# Designing a minibinder against an ArsR family transcriptional regulator

The target is an ArsR family transcriptional regulator from Candidatus Aminicenantes bacterium.

Target sequence: MIKLSYEQKIREVSTWLEALANPLRLKLFRLLAEGDFCVCELQRLLEVEQSRLSHQLRLLRLSGLIEAKEEGRWSVYSMAPKWKKHPLVVALKEALPMEALEKEAIERTKRESLRLKRLTPAQV

Starting binder sequence: LLEIVRNEFERMSPEEQRRFMREARPFLEAARRGAPPEELRDAFVRMLRALLGFTDSDPDAAELDRFLRRNPAHNAPEFAREVLQ

This is the structural model for those sequences.
Amino acid sequence: MIKLSYEQKIREVSTWLEALANPLRLKLFRLLAEGDFCVCELQRLLEVEQSRLSHQLRLLRLSGLIEAKEEGRWSVYSMAPKWKKHPLVVALKEALPMEALEKEAIERTKRESLRLKRLTPAQV
Amino acid sequence: LLEIVRNEFERMSPEEQRRFMREARPFLEAARRGAPPEELRDAFVRMLRALLGFTDSDPDAAELDRFLRRNPAHNAPEFAREVLQ
């Protein structure tokens, strides 16, 4: 009986590890530890084709690692609340610290964000 | 899982929704029939592929398919029970 609850925890962490055992998904998850982003913002940060990002984001959502919410005309992705302060995520951030260039790119993306400027997608 | 799938479905275009339903219906039919676990899992994976929207020509297709077959495909019976209720 206690083993069933423990087995669920094992499965959850195993899924988390398997989902992040892919370089692009690891980058996406690490970026979402720094804030919420829409697909176009992530595309600018990673320079990856939108359809490929969409597939990977959907997989991360399906795995329970991230969530998507509608903010106006935008689908905004965020790390799932259960993971935001989870010890595994704390360790991940310490193991993969953001470098100065990556921090600047994130700030530039937020500064140029059509979503944060409240512009319509047609103006992109 | 059901909540995640529902939310993703609602964000799809009508064409994507139609493609998803084309794969979701066989899964539900297999679940209602009490299909063997492997048949149910295979149908579940096909449904999830449609949810993700990738094809065999996508560069990540093989890796995505492997992930789906390992996780969350292990939840096919649970998902079926939630949807059929």

All structures, and all effects of substitutions on binding, are computed rather than measured.

## N7S and L64A

Problem: What follows from shortening two binder side chains, with N7S in helix 1 and L64A in helix 4?

Solution: The modelled interface improves, and this candidate becomes the parent. S7 hydrogen-bonds to target R61, which N7 only grazed, while A64 gives up most of the leucine's contact with target L59. Binder I4 and F67 gain packing against target L62 and S63, respectively. Either substitution could be responsible.

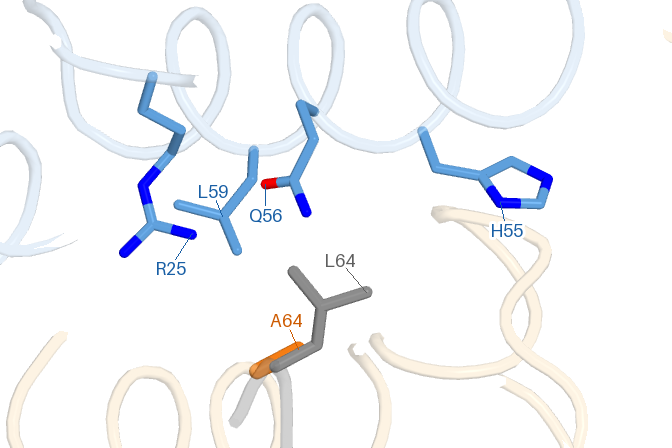
L64A near target R25, H55, Q56 and L59, with the old side chain gray, the new one orange and target residues blue. Dashes in these pictures mark polar contacts in a single prediction; some don't hold up in repeat predictions, and the text doesn't count them.

## L52F

Problem: How does L52F, an aromatic substitution in binder helix 3, fare?

Solution: The candidate is predicted to bind more weakly, so L52 stays. The leucine rests against target R58 and L59; the ring keeps R58 but trades L59 for L62. Hydrogen bonds to target Y77 and T15 vanish elsewhere, suggesting that the added bulk shifts the binder.

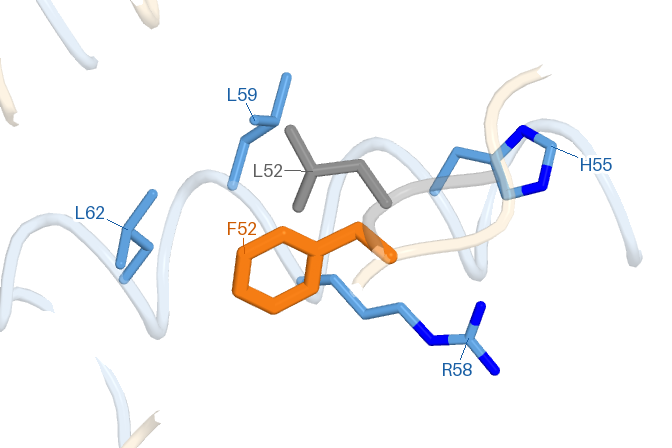
L52F with target H55, R58, L59 and L62.

## E63D

Problem: Does shortening an acidic side chain in binder helix 4, through E63D, matter?

Solution: Predicted binding is about the same, and the parent keeps E63. Both acids hydrogen-bond to target N22 and form a salt bridge with target R25, so the carboxylate seems to matter more than its reach.

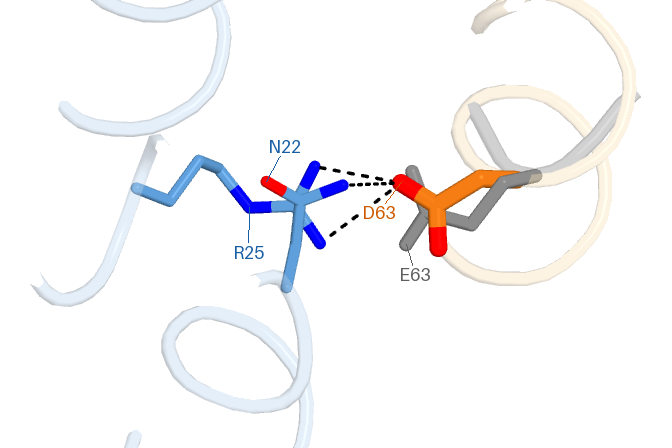
E63D beside target N22 and R25.

## D60W and L68Y

Problem: What happens when D60W and L68Y put two aromatic residues into binder helix 4?

Solution: The modelled interface deteriorates sharply, and the pair is dropped. In the parent, D60 forms a salt bridge with target R52 and a hydrogen bond with target Q56, while L68 just brushes target L62. The candidate cannot be placed reliably on the target, so lost charge pairing and crowding are only plausible causes.

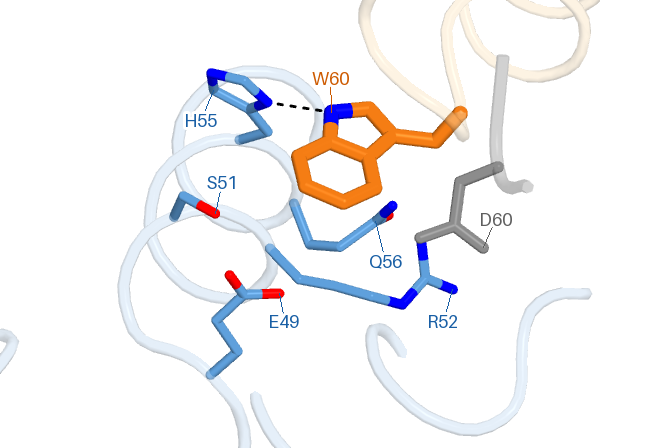
D60W among target E49, S51, R52, H55 and Q56.

## F54R and F67Y

Problem: How does the binder respond to F54R in the loop before helix 4, together with F67Y in that helix?

Solution: Expected affinity hardly moves, and neither is kept. R54 loses the phenylalanine's packing against target H55. Y67 preserves the ring's contacts with target E18, A19 and L59, adds R25, and hydrogen-bonds to target S63. Gains and losses may cancel, or both may be small.

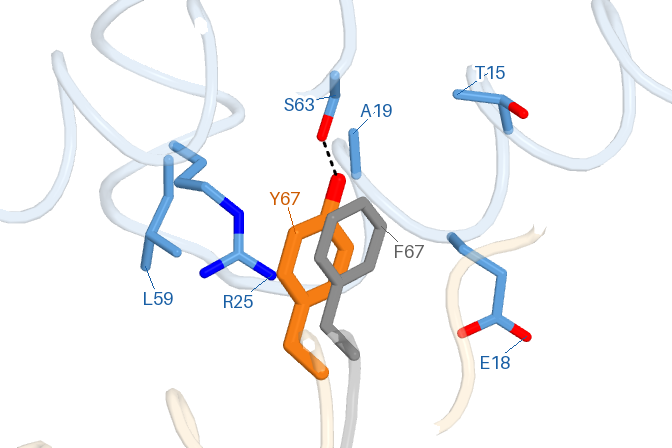
F67Y with target T15, E18, A19, R25, L59 and S63.

## V5E and E63L

Problem: V5E adds an acid to binder helix 1 and E63L removes one from helix 4; what is the net effect?

Solution: The pair is expected to reduce affinity greatly, and the parent stands. V5 had only marginal contact with target L62, whereas E63 bonded to target N22 and R25 in ways leucine cannot. That loss is a likely cause, but the candidate has no dependable bound model, and V5E may contribute.

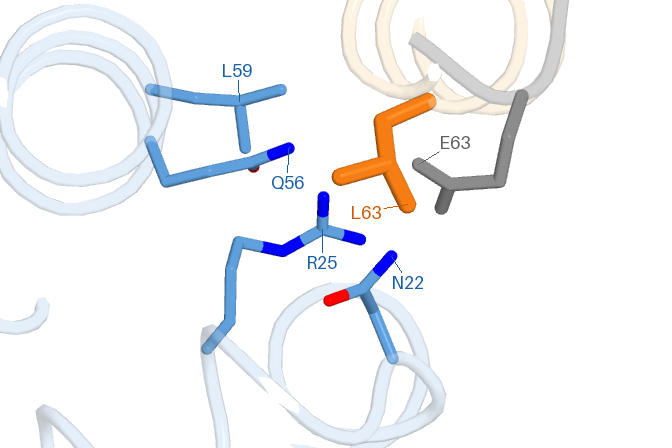
E63L laid onto the parent's pose, with target N22, R25, Q56 and L59.

## S7D and G53N

Problem: What do S7D in binder helix 1 and G53N in the loop after helix 3 do?

Solution: The modelled interface holds level, so the parent is retained. D7 replaces serine's hydrogen bond to target R61 with packing and a salt bridge. N53 loses glycine's backbone hydrogen bond to target H55, but binder L52 picks one up, which may compensate.

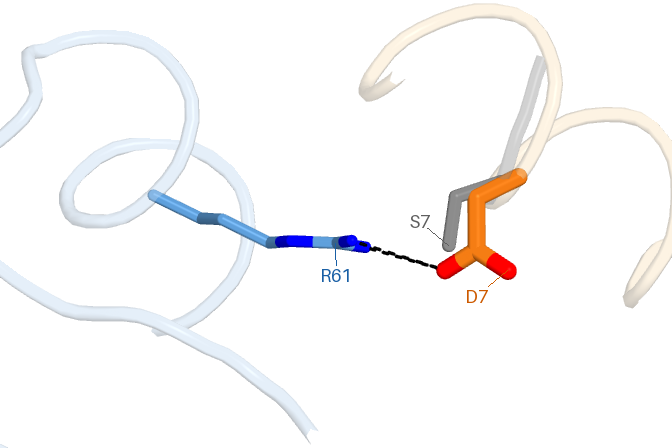
S7D next to target R61.

## L51Q and F67M

Problem: What comes of pairing L51Q in binder helix 3 with F67M in helix 4?

Solution: Predicted binding is far weaker, and both are discarded. L51 only skimmed target R58 and L62, but F67 lay against target E18, A19, L59 and S63. Flexible methionine may cover that patch less well than a flat ring, although the candidate's placement is uncertain and the polar Q51 could share the blame.

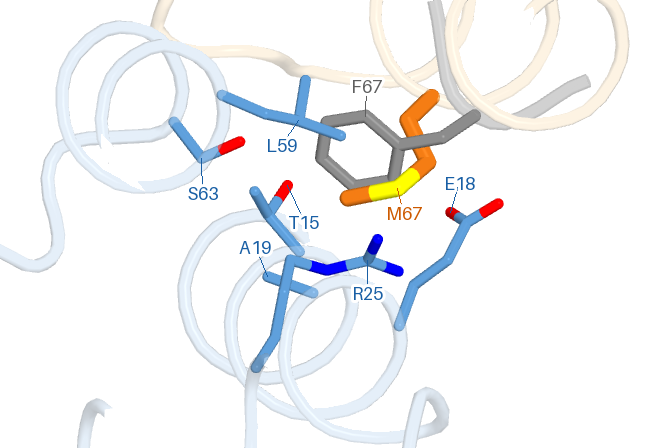
F67M with target T15, E18, A19, R25, L59 and S63.

## P72Y

Problem: How does replacing a proline in binder helix 4, through P72Y, affect the design?

Solution: This substitution is expected to enhance affinity and joins the parent. Proline scarcely reached target L62; tyrosine packs against it and hydrogen-bonds to its backbone. These contacts probably explain the gain, though removing proline may also ease the helix geometry.

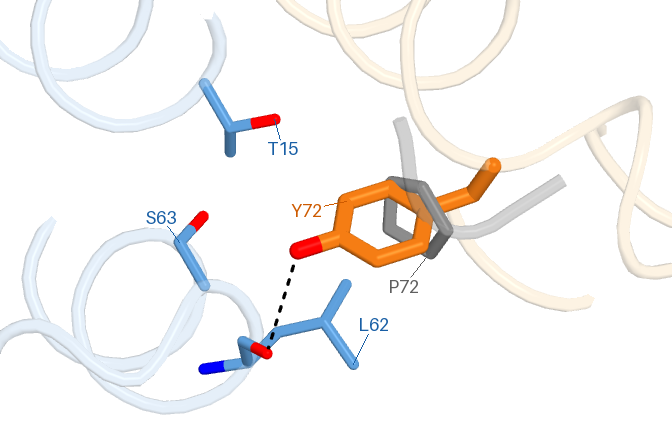
P72Y near target T15, L62 and S63.

## E16H and E63F

Problem: What if two binder glutamates are replaced, with E16H in helix 2 and E63F in helix 4?

Solution: The modelled interface deteriorates, so both glutamates stay. The candidate loses the salt bridges from E16 to target R58 and from E63 to target R25. F63 does settle against target E18, R25 and L59, but this apparently cannot offset the losses, which include binder D60's bridge to target R52.

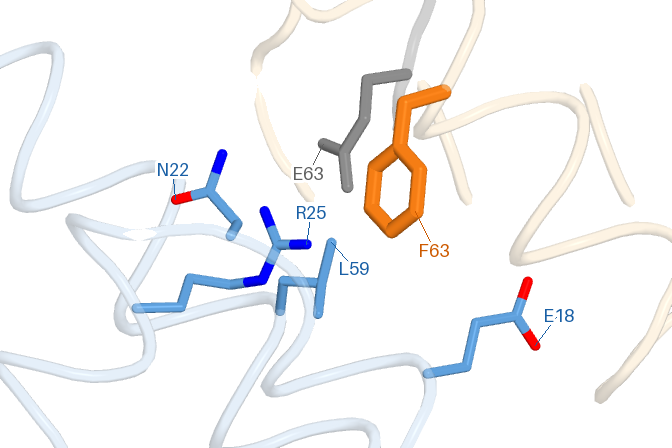
E63F with target E18, N22, R25 and L59.

## S7G and D60T

Problem: Where do S7G in binder helix 1 and D60T in helix 4 lead?

Solution: The candidate is predicted to bind much more weakly and is set aside. G7 loses serine's hydrogen bond to target R61, and T60 loses aspartate's bonds to target R52 and Q56. Salt bridges from binder E8 to target R58 and binder R11 to target E70 also disappear, suggesting a wider loosening.

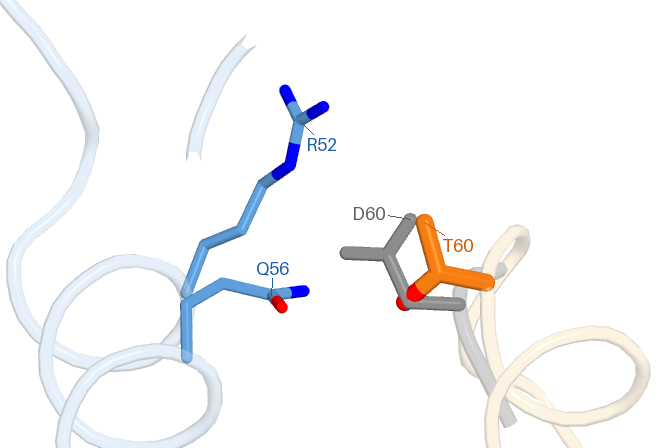
D60T beside target R52 and Q56.

## E15D and R70S

Problem: What is the effect of E15D in binder helix 2 combined with R70S in helix 4?

Solution: Predicted affinity is essentially unchanged, and neither is adopted. Binder position 15 has no lasting contact with the target either way. S70 offers target E18 a hydrogen bond in place of arginine's packing and salt bridge, so that bridge appears dispensable.

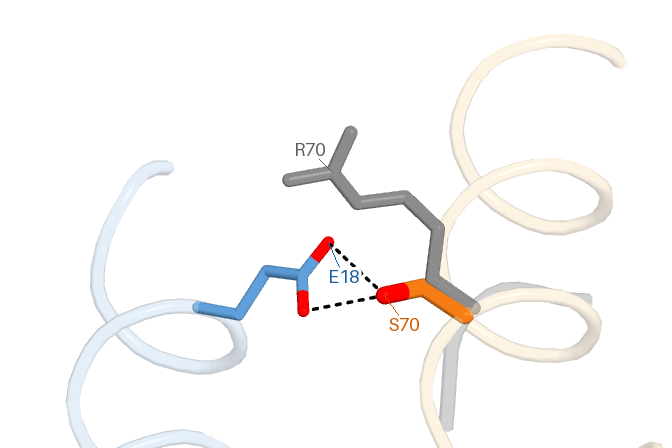
R70S next to target E18.

## L52G and N71S

Problem: How does the binder fare with smaller residues, L52G in helix 3 and N71S in helix 4?

Solution: It is predicted to bind more tightly, and both substitutions enter the parent. The local contacts do not explain why: G52 gives up packing against target R58, L59 and L62, and S71 loses hydrogen bonds to target T15 and E18. Elsewhere, binder F54 gains target L59 and binder E63 engages target N22, so less bulk may let the binder seat differently.

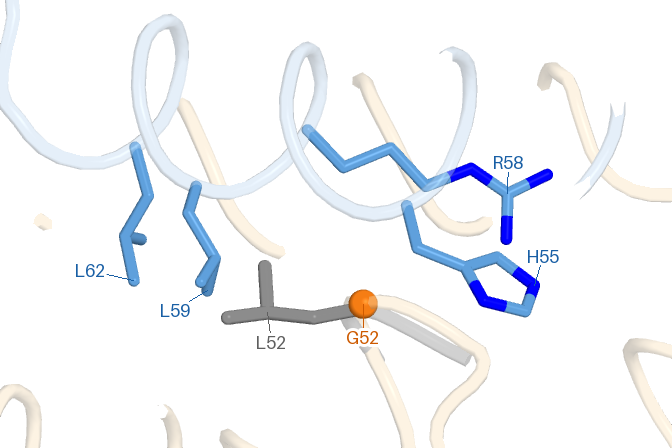
L52G with target H55, R58, L59 and L62.

## L51E and R70K

Problem: What results from L51E in binder helix 3 alongside R70K in helix 4?

Solution: The pair is expected to reduce affinity and is not kept. K70 adds a salt bridge to target E18, while E51, like leucine, only grazes target R58 and L62. Binder F67 loses target L59, but the contacts give no clear explanation; a charge near the nonpolar L62 may be unfavorable.

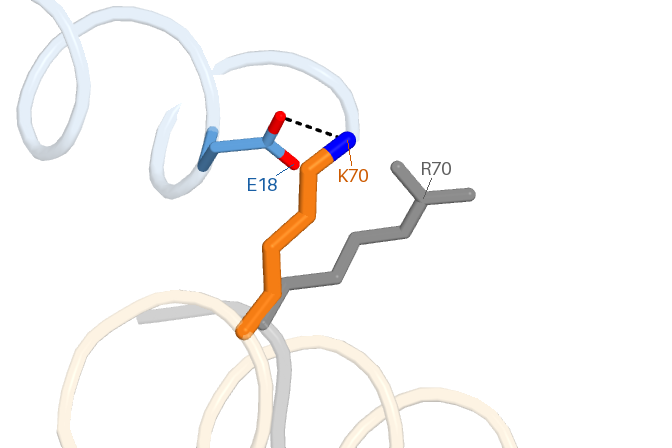
R70K beside target E18.

## L51A

Problem: What does trimming the same binder leucine with L51A do on its own?

Solution: The modelled interface is about as good as before, and L51 remains. A51 packs against target L62, so a large side chain seems unnecessary. Binder F67 again loses target L59, which argues against that loss alone explaining the previous candidate's result.

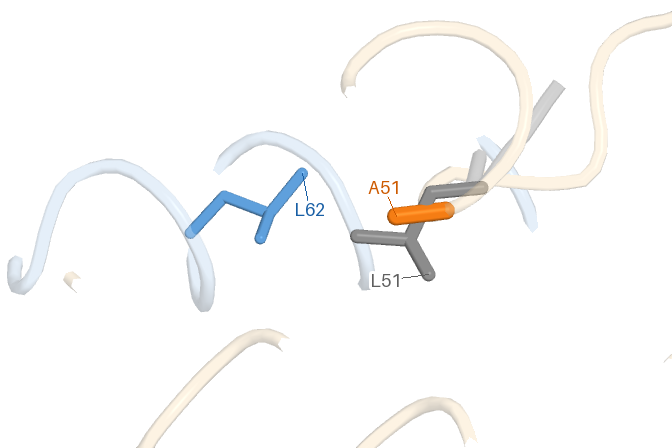
L51A next to target L62.

## E63K and L68Y

Problem: How does binder helix 4 take a charge reversal, E63K, together with L68Y?

Solution: Predicted affinity falls steeply, and the parent is unchanged. No trustworthy bound arrangement emerges. Lysine would put a positive charge where E63 engaged target N22 and R25, and tyrosine may crowd the spot where L68 met target L59. Either could be costly.

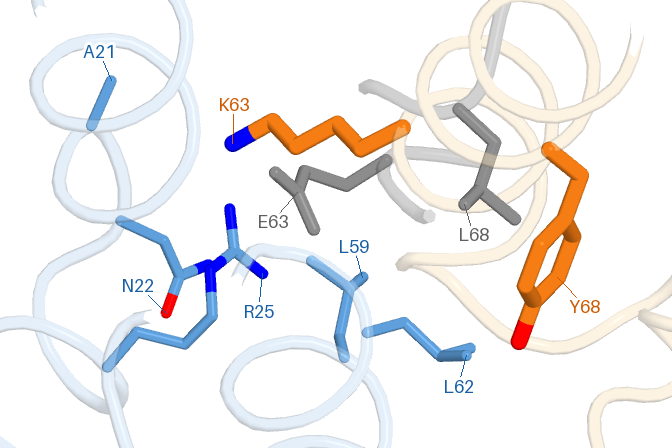
E63K and L68Y with target A21, N22, R25, L59 and L62.

## The resulting design

The best design carries N7S, L52G, L64A, N71S and P72Y. Its interface is modelled with confidence, and it is predicted to bind far more tightly than the starting binder.

Final sequence: LLEIVRSEFERMSPEEQRRFMREARPFLEAARRGAPPEELRDAFVRMLRALGGFTDSDPDAAEADRFLRRSYAHNAPEFAREVLQ

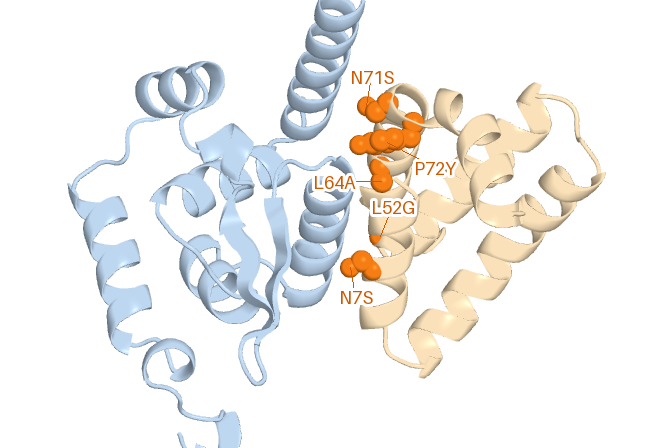
The whole final complex, with the target pale blue, the binder pale orange and side chains that differ from the start as orange spheres.

## What this target wants from a binder

The predictions favor acidic side chains facing the target's arginines: binder E8 with R58 and R61, E16 with R58, D60 with R52, and E63 with R25, where aspartate also serves. Binder S7 hydrogen-bonds to target R61, and binder R11 supplies a positive partner for target E70 while bonding to S75 and Y77.

They also favor nonpolar cover for the target's leucines, with binder L1 and I4 on L62, and binder F54, F67 and L68 on L59. An aromatic ring appears to suit binder position 67. Tyrosine at 72, which hydrogen-bonds to target S63 in the final model, is the only gain traced to a single substitution. Small residues at binder positions 52, 64 and 71 are favored in the combinations tried.

The models argue against phenylalanine at binder position 52. They also disfavor candidates that remove the acid at 16, 60 or 63, put glutamine or glutamate at 51, or carry F67M or L68Y, though each of these comes with a second substitution, so its own cost is uncertain.